The starting design was a 79-residue helical minibinder that had no reliably predicted way of sitting on its target, ribosomal protein S17 from Sordariomycetes. All structures and binding outcomes described here were computed, and none was measured.

Target sequence: MSSPVAKAARRVTHELHGVVVSAGLMDKTVKVRVGGQKWNKIVNKWFADPKHYLVHDPNSSLRTGDVVSIVPGWPTSQHKRHVVKRIIAPYGTPTAERPPVPTLGQRIADYEAKKAKKDERRAARRQEEENQRLEEKRLENEKKEAKRKAWEEAQQKRKPQTLASDVD

Starting binder sequence: QSEEERRRIEEIIEWLQDNLAYVLQKTGSPEALEVLRLYSRMSYEERMRVARRMLEGEGPESPEDFIRKTLEYIREVLS

Here is the predicted structure of the unmutated complex.
Amino acid sequence: MSSPVAKAARRVTHELHGVVVSAGLMDKTVKVRVGGQKWNKIVNKWFADPKHYLVHDPNSSLRTGDVVSIVPGWPTSQHKRHVVKRIIAPYGTPTAERPPVPTLGQRIADYEAKKAKKDERRAARRQEEENQRLEEKRLENEKKEAKRKAWEEAQQKRKPQTLASDVD
Amino acid sequence: QSEEERRRIEEIIEWLQDNLAYVLQKTGSPEALEVLRLYSRMSYEERMRVARRMLEGEGPESPEDFIRKTLEYIREVLS
């Protein structure tokens, strides 16, 4: 029978518990310290080399000192690979007085809405760029046509009407 | 002496919170969760008293021992 400690160790790669060490310095982002296990002989305490994570806090629910649960982000970003799952133990302000931590479903819906808006803006930009390119082509063609006409008019002025003798 | 003791106490305050969270993560213990929540609601002065008791006592020998001692000290401070 595996011990409860062994089962918990297998979960570390997915859900982590840590302490918020800075909040409010970056928009909707907190830094979370996740301690490990290492006995410190000077003060008779356990923690490993602490690791720091940048954690997405979509509704700015977290405060410095909170103990939180974090999970890998959905969707994963290059710089923020984790998101807050829940507040385990709030520091100071009770959870009920704070913006709620969004559920997984709420995070997915928000991501899809933001992606749709981003895709719309990208499509509009591409359309505007294509419109500008077409207008530049139209103007270039007008210039070429004006030059052709000017050249043709200049040629007609150099050709006197030698057929004016047709009378008759 | 007093300044060095204060620094040690402050280190233990942080250590307690970190390790309560760590034990909860590793074990899922309902007792660990209860102790963590009690500790997190305590004022700074109360946390200092818990930390002083932890410094004066023998270090915990196991996660279960750590939880039991922390709860004992919290109850002493809150009584």
């Amino acid at each position: 029978m595996s011990s409860p400690v062994a089962k918990a160790a297998r979960r570390v790669t997915h859900e982590l518990h840590g302490v918020v060490v800075s909040a409010g310095l970056m928009d909707k982002t907190v830094k979370v310290r996740v301690g490990g296990q290492k006995w410190n002989k000077i003060v008779n305490k356990w923690f490993a080399d602490p690791k720091h994570y940048l954690v997405h806090d979509p509704n700015s629910s977290l405060r410095t000192g909170d103990v939180v649960s974090i999970v890998p982000g959905w969707p994963t970003s290059q710089h923020k690979r984790h998101v807050v799952k829940r507040i385990i133990a709030p520091y100071g302000t009770p959870t009920a007085e704070r913006p709620p931590v969004p559920t997984l479903g709420q995070r997915i819906a928000d991501y899809e809405a933001k992606k749709a808006k981003k895709d719309e803006r990208r499509a509009a930009r591409r359309q505007e760029e294509e419109n500008q390119r077409l207008e530049e082509k139209r103007l270039e063609n007008e210039k070429k046509e004006a030059k052709r006409k000017a050249w043709e008019e200049a040629q007609q002025k150099r050709k006197p009407q030698t057929l004016a003798s047709d009378v008759d | 002496q007093s300044e060095e003791e204060r620094r040690r106490i402050e280190e233990i305050i942080e250590w307690l919170q970190d390790n309560l969270a760590y034990v909860l993560q590793k074990t899922g213990s309902p007792e660990a969760l209860e102790v963590l929540r009690l500790y997190s609601r305590m004022s700074y002065e109360e946390r200092m008293r818990v930390a002083r008791r932890m410094l004066e006592g023998e270090g915990p020998e196991s996660p279960e021992d750590f939880i039991r001692k922390t709860l004992e000290y919290i109850r002493e401070v809150l009584s």

Each trial altered the best design so far, called the parent sequence. The first made two replacements, I12F in helix 1 and G59E in a loop, where no earlier contacts could be assigned. The variant was superior by the score and became the parent sequence. Neither new side chain touched the target consistently, so contacts did not explain the gain.

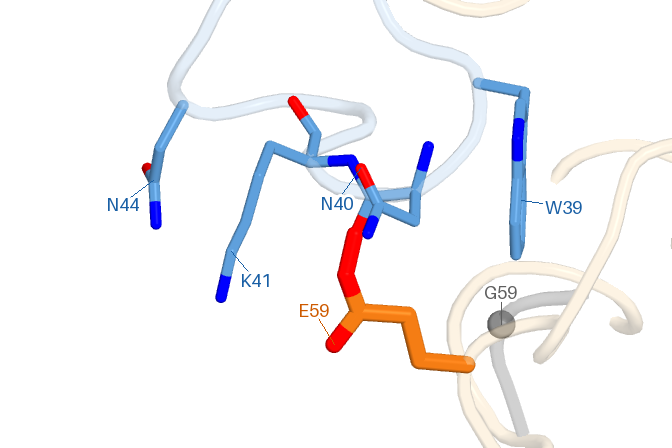
G59E is shown with target W39, N40, K41 and N44, with the old side chain gray, the new one orange and target residues blue. Here and below, any dashes link polar atoms that lie close in one sampled model; only those that persist from model to model count as bonds in the text.

Next came Q25R in helix 1. The glutamine had rested against target L16 and H17 and made hydrogen bonds with H17, including one to its backbone. The replacement was predicted to diminish binding greatly and was dropped. The binder could no longer be placed reliably, suggesting that this parent sequence depended on the glutamine's contacts.

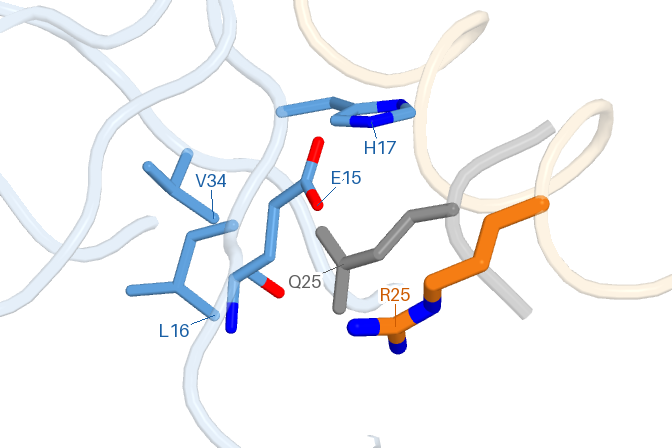
Q25R is overlaid on the parent's pose beside target E15, L16, H17 and V34.

The third trial, E61P, replaced a loop glutamate that grazed target W39. The modelled interaction got much stronger, and the proline was kept. It had no lasting target contact, and binder W15 lost its packing against target W46. Proline restricts the backbone, so the benefit may have come from shaping the loop.

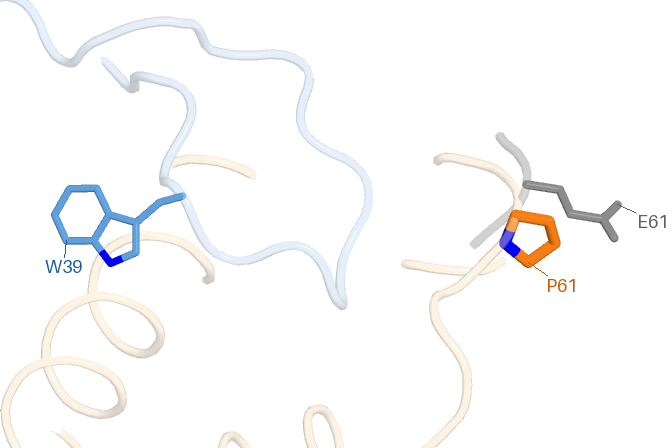
E61P is shown with target W39.

Y22L exchanged a helix 1 tyrosine that had no consistent contact with the target. The variant was inferior by the score and was set aside. The leucine only brushed target G35, and the binder shifted position, so the larger aromatic ring may have helped to seat the helix.

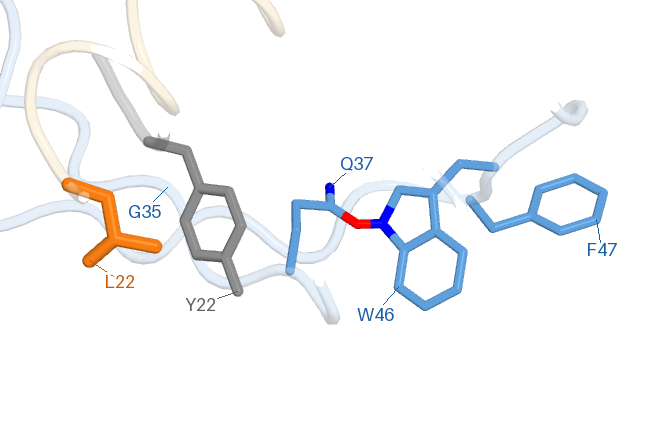
Y22L appears with target G35, Q37, W46 and F47.

E14L and N19L were tried together in helix 1. Binder E14 had lain against target R33 in a salt bridge, while binder N19 skimmed target F47. The pair was predicted to be very harmful and was discarded. No dependable placement remained. Leucine can form neither salt bridges nor side-chain hydrogen bonds, so either replacement could have been responsible.

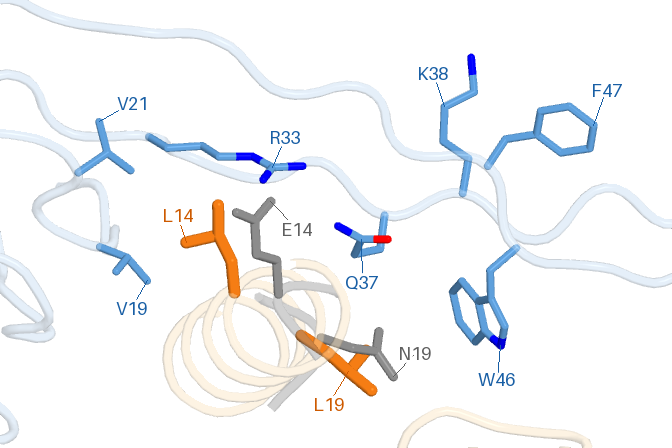
E14L and N19L appear with target V19, V21, R33, Q37, K38, W46 and F47.

Back in the loop, P60W replaced a proline in faint contact with target I42. The modelled interaction got weaker, so the proline stayed. The tryptophan merely grazed target V43, probably giving up backbone restraint for little packing in return.

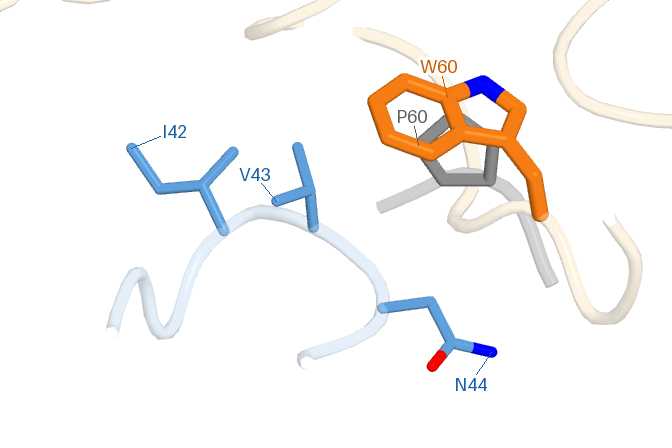
P60W is drawn with target I42, V43 and N44.

P61Y changed the neighboring proline, which had no regular partner on the target. This was predicted to diminish binding and was not kept. The tyrosine lightly touched target W39 and N44, and binder W15 again packed against target W46. Proline had now outperformed two residues that reached the target, suggesting that loop shape mattered more here than glancing contact.

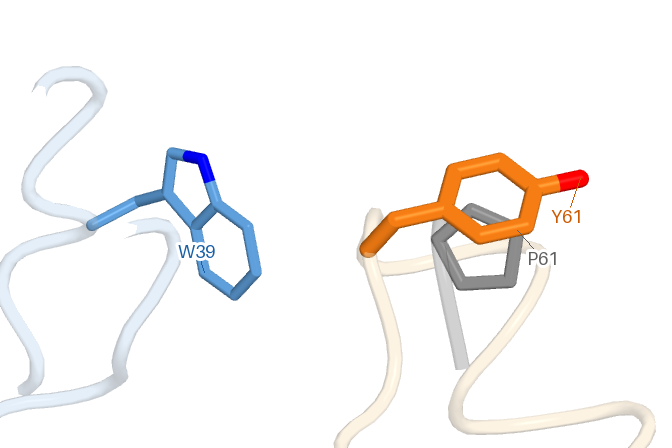
P61Y is shown with target W39.

D18E lengthened a helix 1 side chain that formed a salt bridge with target R33 and sat against target G35. The variant was far inferior by the score and was rejected. It had no reliable binding position. Because the charge was unchanged, the likely cause was the extra methylene group in a closely fitted site.

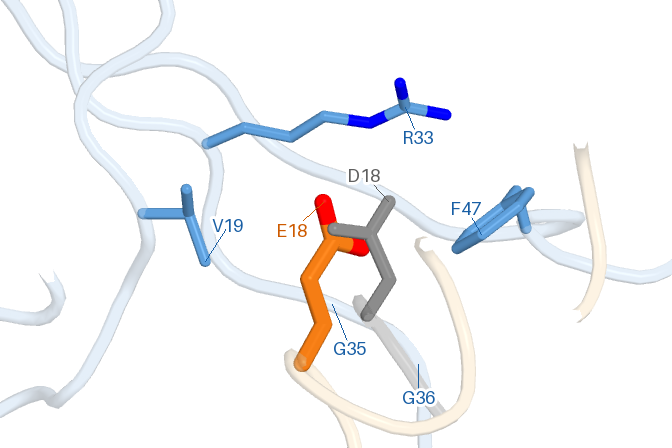
D18E appears with target V19, R33, G35, G36 and F47.

The ninth trial combined Q25R with P63N in helix 4. Binder Q25 still touched target L16 and H17, while binder P63 had no persistent target contact. Together the replacements were predicted to boost binding, and both entered the parent sequence. The arginine packed against target E15 and H17, hydrogen-bonded to the E15 backbone and retained a backbone hydrogen bond to H17. The asparagine brushed target Q37. Q25R had fared poorly before E61P and P63N were present, so its effect apparently depended on the surrounding sequence, and neither new residue could be credited alone.

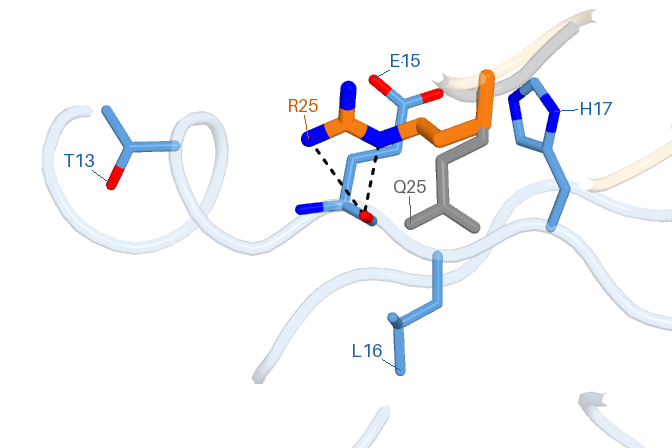
Q25R is drawn with target T13, E15, L16 and H17.

L24R put a charge on helix 1 where leucine had nestled against target H17 and I88. It was predicted to be harmful, and the leucine was retained. The arginine lay near the similarly charged target R86. Binder A21 and R25 lost their backbone hydrogen bonds to target H17, and R25 stopped packing against target E15, although binder E59 gained contact with target N40. Repulsion and lost hydrophobic packing probably loosened this end of the helix.

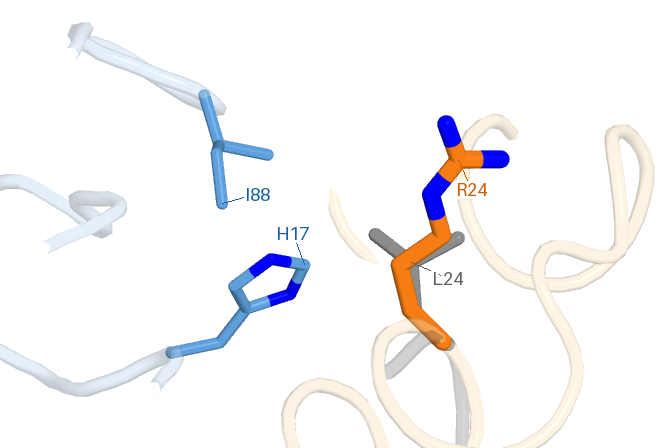
L24R is shown with target H17 and I88.

R25N was then paired with the loop replacement S62I. The arginine had engaged target E15 and H17, whereas the serine had no stable target contact. The modelled interaction got much weaker, and neither change was kept. The binder had no trustworthy placement. Asparagine may have been too short to reach the target backbone, but the isoleucine could also have disturbed the loop.

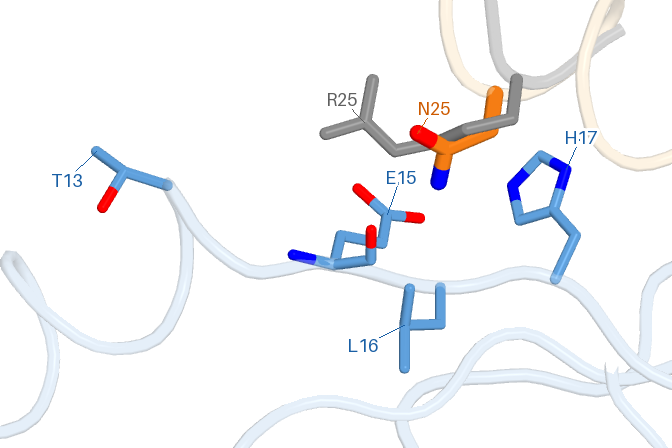
R25N is overlaid on the parent's pose beside target T13, E15, L16 and H17.

A21L and L24F enlarged two helix 1 residues that lay against target H17. The alanine also made a backbone hydrogen bond to it, and the leucine touched target I88. Far inferior by the score, this variant was abandoned. It found no well-defined position, plausibly because of crowding around target H17, though the two effects were not separated.

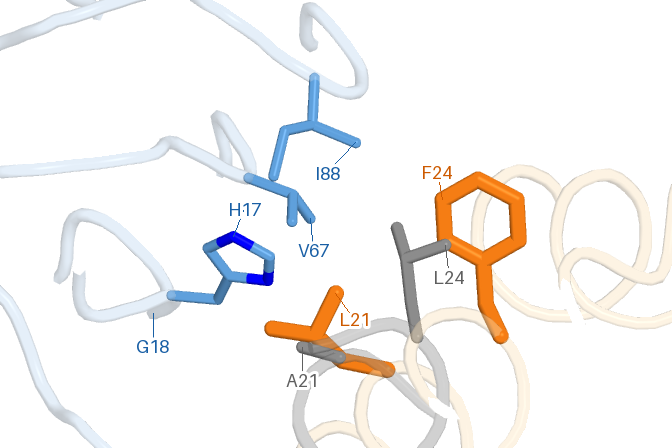
A21L and L24F appear with target H17, G18, V67 and I88.

In the next trial, E14D shortened the acid paired with target R33, and R25Q restored glutamine where arginine had touched target E15 and H17. The combination was predicted to be harmless but no real help, so the parent sequence stood. The aspartate kept the packing and salt bridge, while the glutamine resumed its contacts with target L16 and H17. Both positions seemed to accept alternatives that preserved their polar interactions.

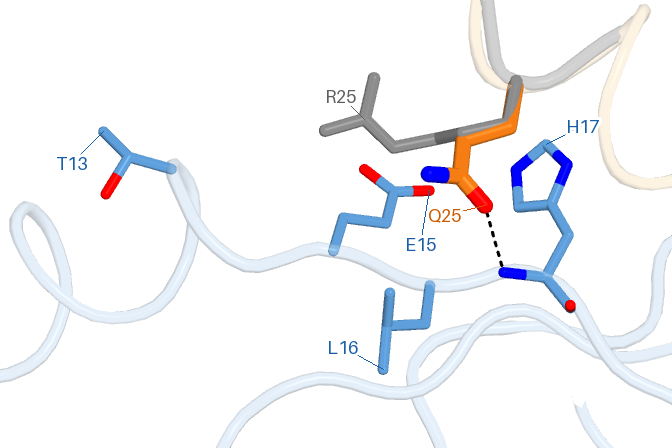
R25Q is shown with target T13, E15, L16 and H17.

E59L replaced a loop glutamate that lacked a steady partner on the target. Predicted binding was about the same, and the replacement was not adopted. The leucine packed against target W39, but this peripheral contact apparently added little.

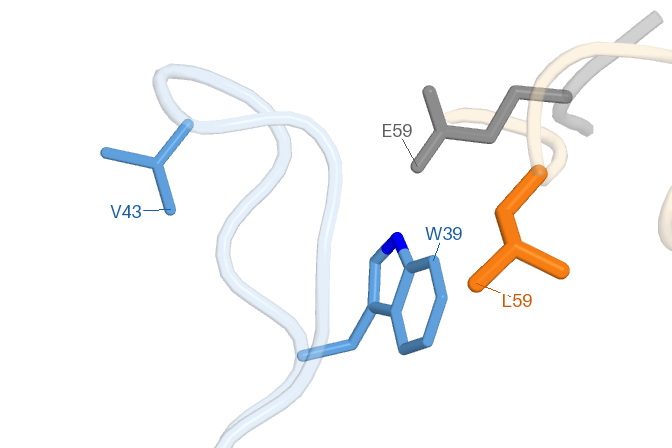
E59L is drawn with target W39 and V43.

N19E was tested with Y39F in helix 2. In this parent sequence, binder N19 lay against target G36 and Q37 and hydrogen-bonded to both the backbone and side chain of Q37. Binder Y39 made no sustained target contact. The pair was predicted to diminish binding sharply and was dropped. No reliable complex emerged. Glutamate lacks asparagine's side-chain hydrogen-bond donor, which may explain the loss, although removing the tyrosine hydroxyl might have affected the binder's own fold.

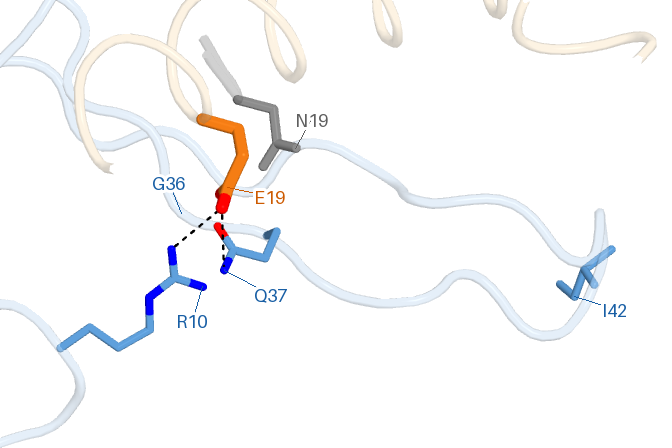
N19E appears with target R10, G36, Q37 and I42.

The best design overall came from the ninth trial and carried I12F, Q25R, G59E, E61P and P63N. It was far superior to the start by the score, and its interface was predicted with confidence.

Final binder sequence: QSEEERRRIEEFIEWLQDNLAYVLRKTGSPEALEVLRLYSRMSYEERMRVARRMLEGEEPPSNEDFIRKTLEYIREVLS

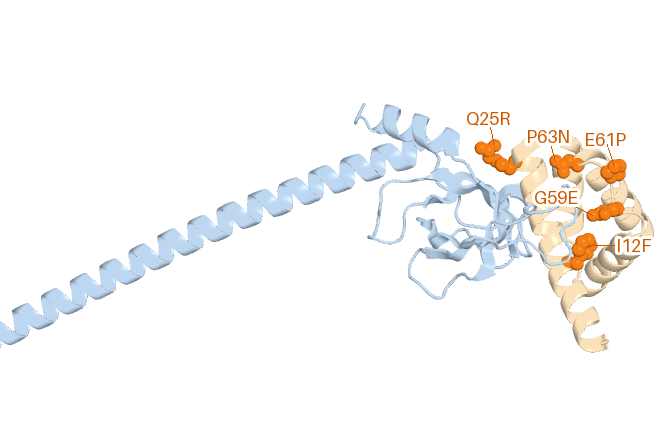
The whole final complex is shown with the target pale blue, the binder pale orange and the side chains that differ from the start as orange spheres.

Against this target, the predictions favored an interface carried by binder helix 1. Acids at binder positions 14 and 18 paired with target R33, with either length apparently acceptable at 14 but aspartate strongly preferred at 18. Asparagine at 19 supplied hydrogen bonds to target Q37, and tyrosine at 22 packed against the same residue. Around target H17, the favored binder residues were a small alanine at 21, a hydrophobic leucine at 24 and a long hydrogen-bonding side chain at 25, either glutamine or, in a suitable background, arginine.

Other contacts were never varied. Binder W15 lay against target G36, and binder Q17 against target V19 and V67. From helix 2, binder L36 met target V67, and binder R37 reached target I88 and A89. In the binder's loop, the predictions favored prolines at 60 and 61 over large aromatic residues. They also argued against positive charge at 24, added bulk at 21 and 24 together, and combinations that removed the polar contacts at 14, 19 or 25.